# A nanobody interface with a YbjN domain-containing protein

The target is a YbjN domain-containing protein from Catalimonadaceae.

Target sequence: MDLLQFLQNLAEELEGSFSEYDEHTSVIVVPMKDGRFQSVQGKIHSLDDQDTKMITFTSKVCPYYHQMDLVDFMTENKKMIFSKFTVDNTFIKTEASVFLEFVSDHNKNFLKDMIHEVAEMADKWEHKLTGLDVF

Starting nanobody, numbered sequentially along its chain: QVQLQESGGGLVQAGGSLRLSCAASGSIKGILLMGWYRQAPGKLRELVAAIFKDGKTYYADSVKGRFTISRDNAKNTVYLQMNSLKAEDTAVYYCNALAFIDFGTENYWGQGTQVTVSS

In silico complex, binder last:
């Protein structure tokens, strides 16, 4: 099964929608509670000096501020199963990575649960932060 | 950047119809989803209807069978056809777009258009 068709089928099982952005980037939009929608970006990249390819699934939580206290996110990481909160220069995100070879029908239920957790935890914490505090 | 412009709101009698429009401009290639939310005085903003890039639609239970969301890709415009309007449909209606941009996805909102349903 071709990778794009697999991801499209997986998005449909999540009751969401799949879009290809470019050769290495796709987006799955997943319905959340209370009429919200969360997007999960899947980006393909190669390891340095190797023919091994990875796909990384991310979902945006909030802007990262240099003085932000990250302890709550790190504490929540202990409870998460498939994914973790991460920080880049710009944003806090939820993130999970697998080898591209792992993306197959054999692992479909694992991949579905992983992508759902990426979306759900990002949505929960984005909603929590916009309704309560600014970090 | 995506800019959204709503139009078509107004005053209408109960049982009547109204058609809202939302035109998108800017970085529209990345739009994944467009939709309508509404907010009545003293209430939280709630989903009314949404349409994905692939044409899949969602409706709030309170509007199913009465409202229809559609799009015109040539005009980058989403429509909300509202039939059999009731007093409880009175609200400010906001257009929303979820768009993929350079650093991930962003939500964009219109300024809102008032819909008032009189008895």

Every structure and binding outcome described here is predicted by computation, and none is measured.

## Loop contacts around the target's Val27, Val29 and Phe37

Swapping the binder's leucine 32 to glutamine and leucine 98 to isoleucine seems, in the prediction, to leave affinity intact. In CDR1, Gln32 keeps the leucine's contacts with the target's Val27 and Val29, and adds hydrogen bonds to Ser19, Tyr21 and the Val27 backbone. In CDR3, Ile98 touches target Phe37 as well as Val29, while the binder's Phe100 loses target Gln41. The new bonds may only repay the cost of stripping water from polar groups. The starting design remains the baseline.

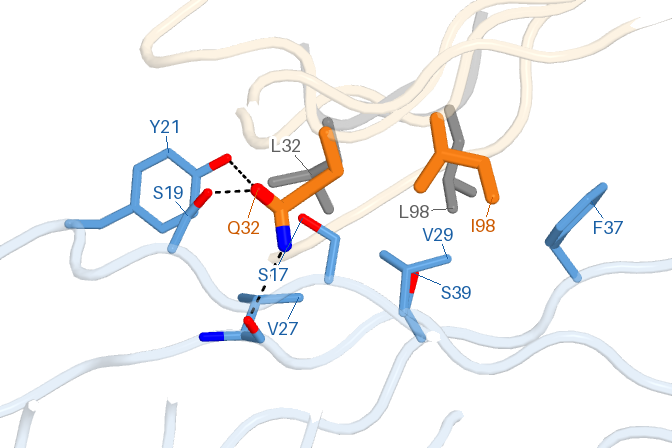
Leucine 32 to glutamine and leucine 98 to isoleucine near target Ser19, Tyr21, Val27, Val29 and Phe37, with old side chains gray, new ones orange and target residues blue. Dashes in these pictures mark polar contacts in a single prediction; some don't hold up in repeat predictions, and the text doesn't count them.

With phenylalanine 52 to tryptophan and leucine 98 to isoleucine, the predicted association deteriorates sharply. Phe52, in CDR2, ordinarily rests on the target's Ser17, Val29 and Phe37, but this mutant cannot be placed reliably on the target. Since Ile98 was tolerated in the previous pair, the bulky tryptophan is the likelier cause, though it is not tested alone. Both swaps are dropped.

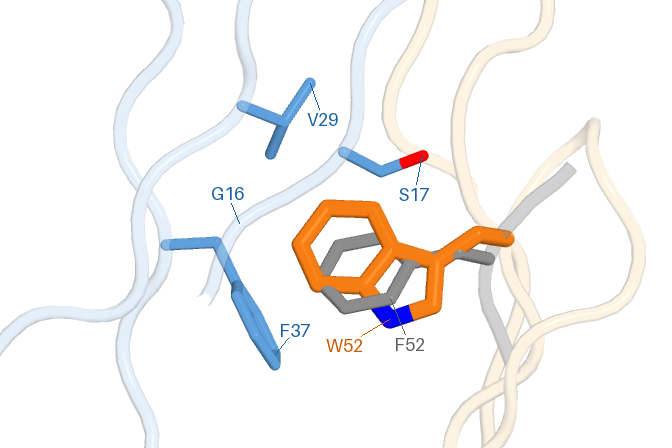
Phenylalanine 52 to tryptophan, with target Gly16, Ser17, Val29 and Phe37.

The double swap of lysine 56 to tyrosine and phenylalanine 100 to glutamate severely compromises predicted affinity. Lys56, in CDR2, only grazes the target's Glu15 and Gly16, whereas Phe100, in CDR3, lies against Tyr21, Val27 and Gln41. No dependable bound arrangement emerges. A charge on that partly hydrophobic surface is plausibly costly, but the two effects cannot be separated, and neither swap is kept.

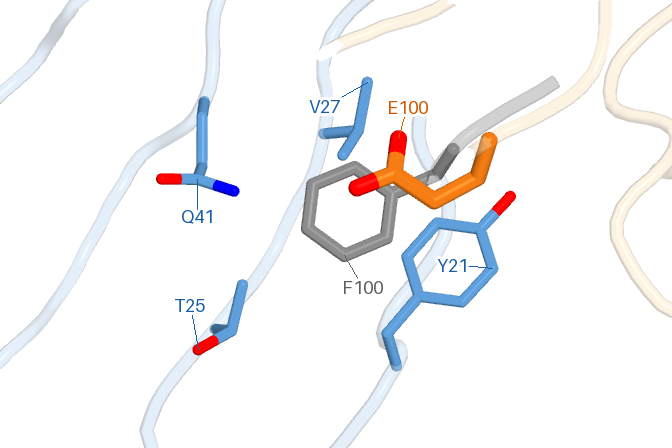
Phenylalanine 100 to glutamate, with target Tyr21, Thr25, Val27 and Gln41.

With leucine 33 to valine, the binder is expected to grip the target about as well as before. The smaller CDR1 residue keeps target Phe37 and adds Val29. However, the binder's Phe52 and Leu98 lose Val29, and its Asp54 loses a hydrogen bond to target Ser17. Contacts appear merely redistributed, and the baseline stands.

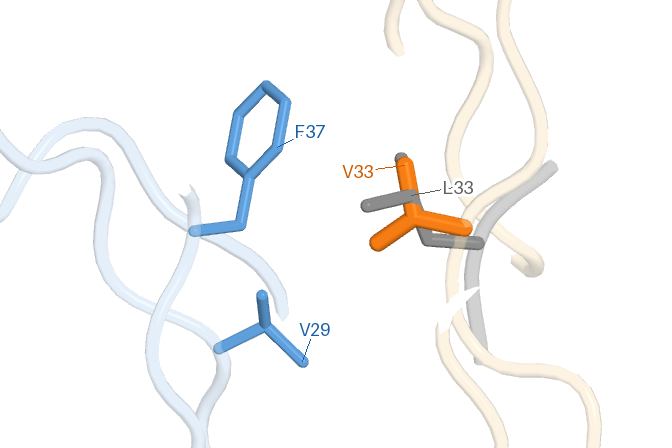
Leucine 33 to valine, with target Val29 and Phe37.

## CDR3 and the surface from target Tyr21 to Lys60

According to the prediction, the glycine 104 to aspartate mutant binds better than the baseline. Glycine makes no lasting contact, whereas Asp104 forms a salt bridge with the target's Lys60, displacing the binder's Glu106 from that role. The neighboring Phe103 also settles onto target Tyr21 and Thr25. Because one salt bridge replaces another, the gain may owe more to this packing, or to a less flexible loop. Asp104 is carried forward.

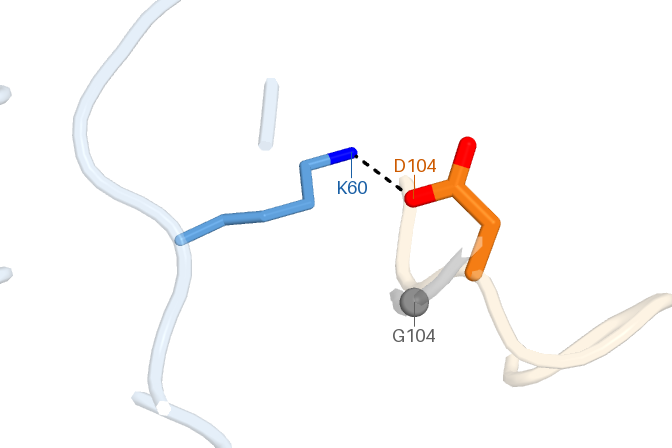
Glycine 104 to aspartate, with target Lys60.

Assessed computationally, the threonine 105 to serine mutant outperforms the new baseline. Both residues hydrogen-bond to the target's Ser39 and, through their backbone, to Lys60; only threonine also presses against Ser39. Removing its methyl group may relieve crowding while preserving the useful hydroxyl. Ser105 joins the baseline.

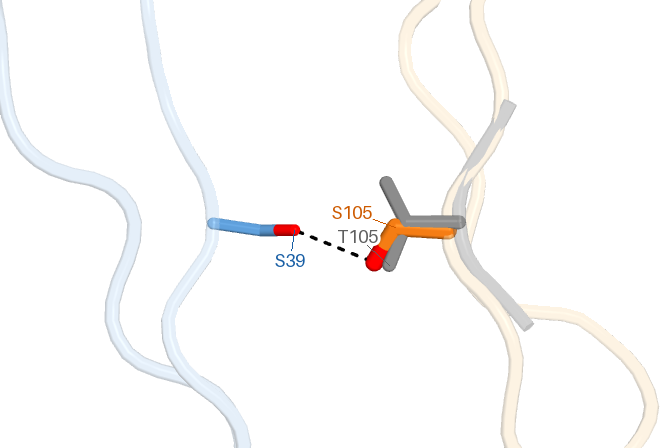
Threonine 105 to serine, with target Ser39.

Swapping phenylalanine 100 to tyrosine seems to diminish predicted affinity. The ring still meets the target's Tyr21, Val27 and Gln41, and its hydroxyl gains a hydrogen bond to Gln41. It loses Thr25, however, which Phe100 touches in this baseline, and the binder's Phe103 leaves both Tyr21 and Thr25. The added bond apparently cannot pay for the disturbed packing, so phenylalanine stays.

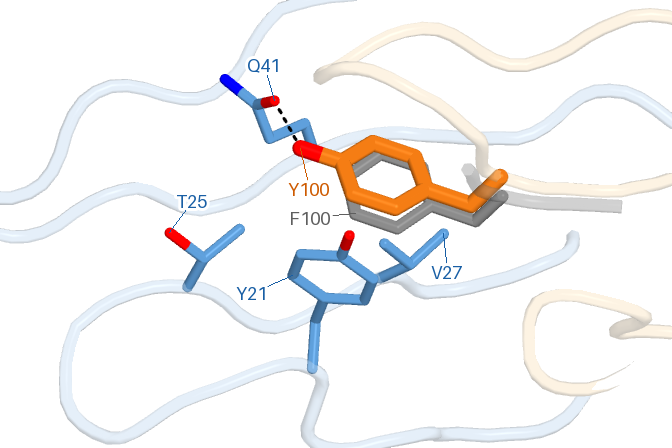
Phenylalanine 100 to tyrosine, with target Tyr21, Thr25, Val27 and Gln41.

With aspartate 102 to glutamate, the modelled association weakens. Asp102 only brushes the target's Tyr21, while Glu102 bonds to it through the binder backbone. Meanwhile, the binder's Phe103 again loses target Tyr21 and Thr25, and Asp104 loses its salt bridge to Lys60. The charge is unchanged, so the longer side chain probably shifts the loop. Asp102 is retained.

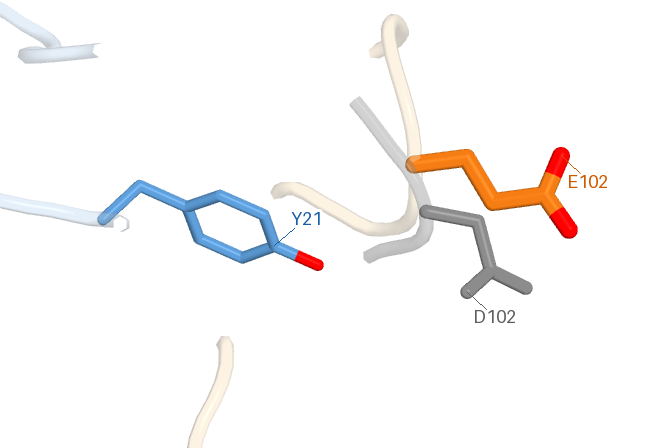
Aspartate 102 to glutamate, with target Tyr21.

Combining leucine 98 to arginine with serine 105 to alanine greatly compromises computed affinity. Leu98 simply touches the target's Val29. Arg98 adds packing on Phe37, hydrogen bonds to Ser39 and the backbones of Phe37 and Phe135, and a salt bridge to Asp133. Ala105 touches target Val27 but gives up the serine's bonds to Ser39 and Lys60, and the binder's Phe100 trades Thr25 and Gln41 for Ser19. Burying a charge, losing the hydroxyl, or both may outweigh the new contacts. The pair is discarded.

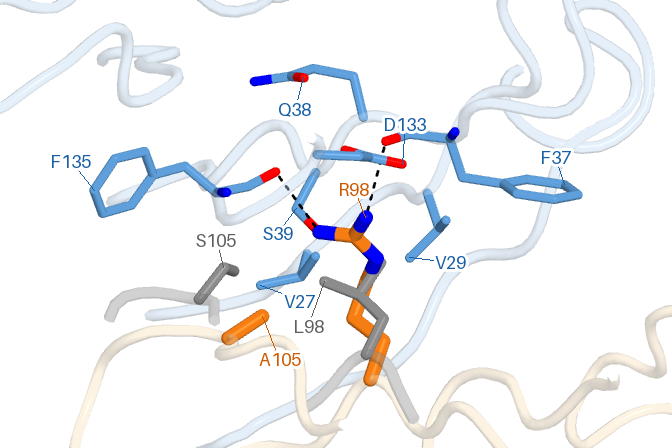
Leucine 98 to arginine and serine 105 to alanine, with target Val27, Val29, Phe37, Ser39, Asp133 and Phe135.

With phenylalanine 100 to tryptophan, the binder is predicted to grip the target far worse. Tryptophan touches the same target residues as phenylalanine: Tyr21, Thr25, Val27 and Gln41. The contacts therefore do not explain the loss, although the larger ring may fit under strain. The baseline is unchanged.

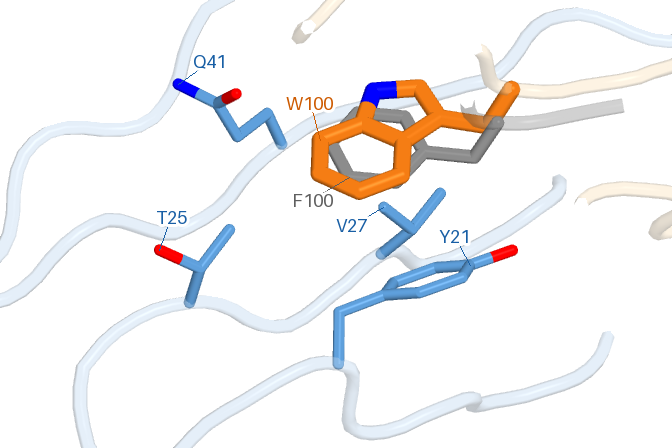
Phenylalanine 100 to tryptophan, with target Tyr21, Thr25, Val27 and Gln41.

According to the prediction, the serine 105 to isoleucine mutant binds worse than the baseline. Its backbone still bonds to the target's Lys60, but a hydrocarbon contact replaces the hydrogen bond to Ser39. Taken with the threonine result, this suggests that the position suits a small residue bearing a hydroxyl. Serine remains.

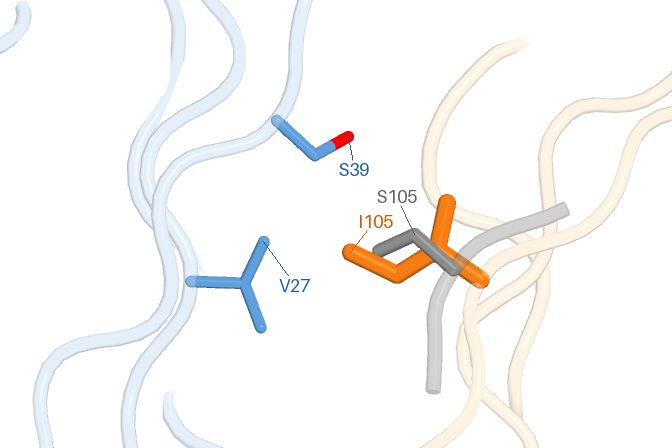
Serine 105 to isoleucine, with target Val27 and Ser39.

## The aromatic contacts and their polar borders

Assessed in the model, a mutant combining phenylalanine 52 to tyrosine and phenylalanine 103 to tyrosine outperforms the baseline. Tyr52 preserves packing on the target's Gly16, Ser17, Val29 and Phe37 and adds a hydrogen bond to the Glu15 backbone. Tyr103 keeps target Tyr21 and Thr25, and now both touches and hydrogen-bonds to Asp22. Each hydroxyl appears to find a partner without dislodging its ring. Neither swap can be credited alone, and both are carried forward.

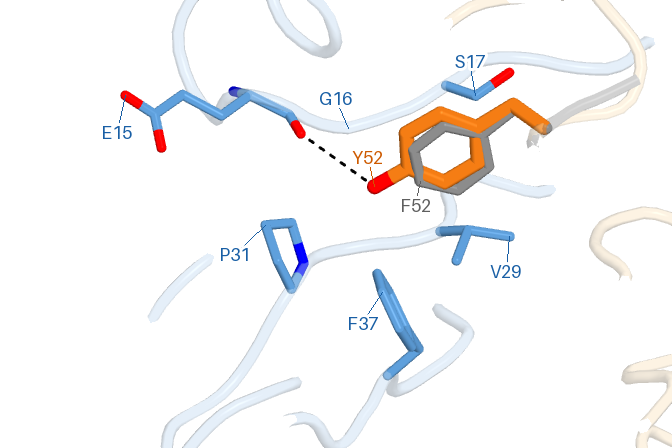
Phenylalanine 52 to tyrosine, with target Glu15, Gly16, Ser17, Val29, Pro31 and Phe37.

Swapping aspartate 104 to histidine seems to leave predicted affinity essentially intact. The salt bridge to the target's Lys60 disappears, but His104 lies against target Phe91, and the binder's Tyr103 gains a backbone hydrogen bond to Gln41. These changes may offset one another, suggesting that a negative charge is not essential here. The baseline keeps Asp104.

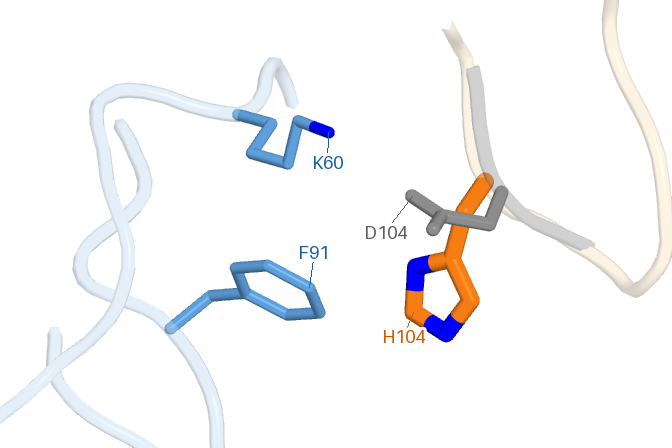
Aspartate 104 to histidine, with target Lys60 and Phe91.

With phenylalanine 100 to valine, the computed association deteriorates steeply. Valine retains the target's Tyr21 and Val27 but no longer reaches Thr25 or Gln41. It probably underfills a site that also disfavors the larger tyrosine and tryptophan, and the swap is rejected.

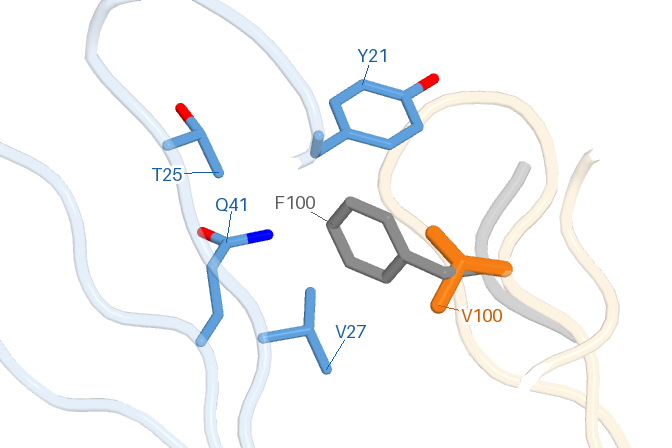
Phenylalanine 100 to valine, with target Tyr21, Thr25, Val27 and Gln41.

The leucine 33 to phenylalanine swap compromises predicted affinity. Either residue rests on the target's Phe37, so the ring gains no new partner, and the binder's Asp54 now sits near target Glu12. Extra bulk may nudge the binder into this repulsion between negative charges, consistent with the earlier tolerance of valine. Leu33 stays.

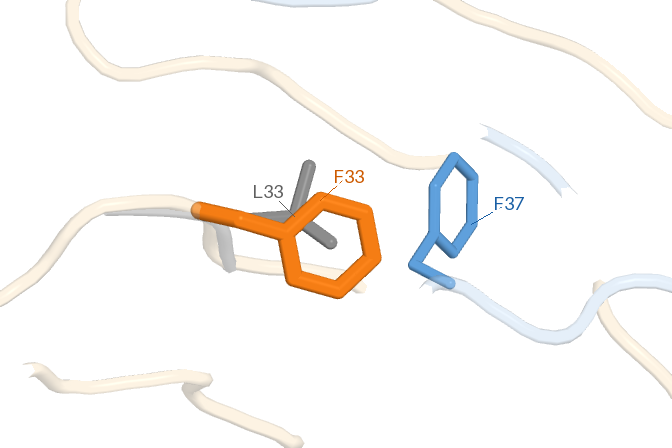
Leucine 33 to phenylalanine, with target Phe37.

## What the target asks of a binder

The best design carries four swaps: phenylalanine 52 to tyrosine, phenylalanine 103 to tyrosine, glycine 104 to aspartate and threonine 105 to serine. It is predicted to bind far better than the starting nanobody, through a confidently modelled interface.

Final sequence: QVQLQESGGGLVQAGGSLRLSCAASGSIKGILLMGWYRQAPGKLRELVAAIYKDGKTYYADSVKGRFTISRDNAKNTVYLQMNSLKAEDTAVYYCNALAFIDYDSENYWGQGTQVTVSS

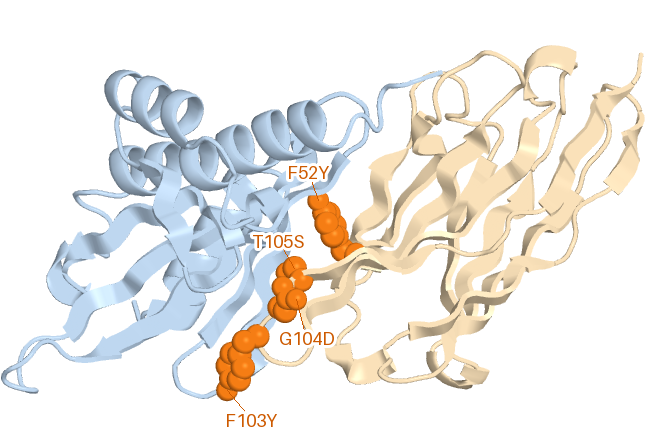
The final complex, with the target pale blue, the binder pale orange and side chains that differ from the start as orange spheres.

The predictions favor hydrophobic coverage of the target's Val27, Val29 and Phe37, supplied by the binder's Leu32, Leu33, Tyr52 and Leu98, together with the unvaried Leu47, Ala50 and Tyr58. Binder position 100 is the most demanding of those tested: phenylalanine, lying on target Tyr21, Thr25, Val27 and Gln41, is preferred to every alternative tried.

Around this core, the predictions favor polar groups that preserve packing. Tyrosines at binder positions 52 and 103, as a pair, reach the target's Glu15 backbone and Asp22. Ser105 suits target Ser39, while Asp104 and, in the final model, Glu106 pair with Lys60, although histidine serves about as well at 104.

They disfavor extra bulk at binder positions 33, 100, 102 and 105, and too small a residue at 100. Tryptophan at 52, arginine at 98, glutamate at 100 and alanine at 105 are suspect, though each is seen only in a double mutant. Above all, they argue against adding a hydrogen bond at the expense of the aromatic packing of CDR3.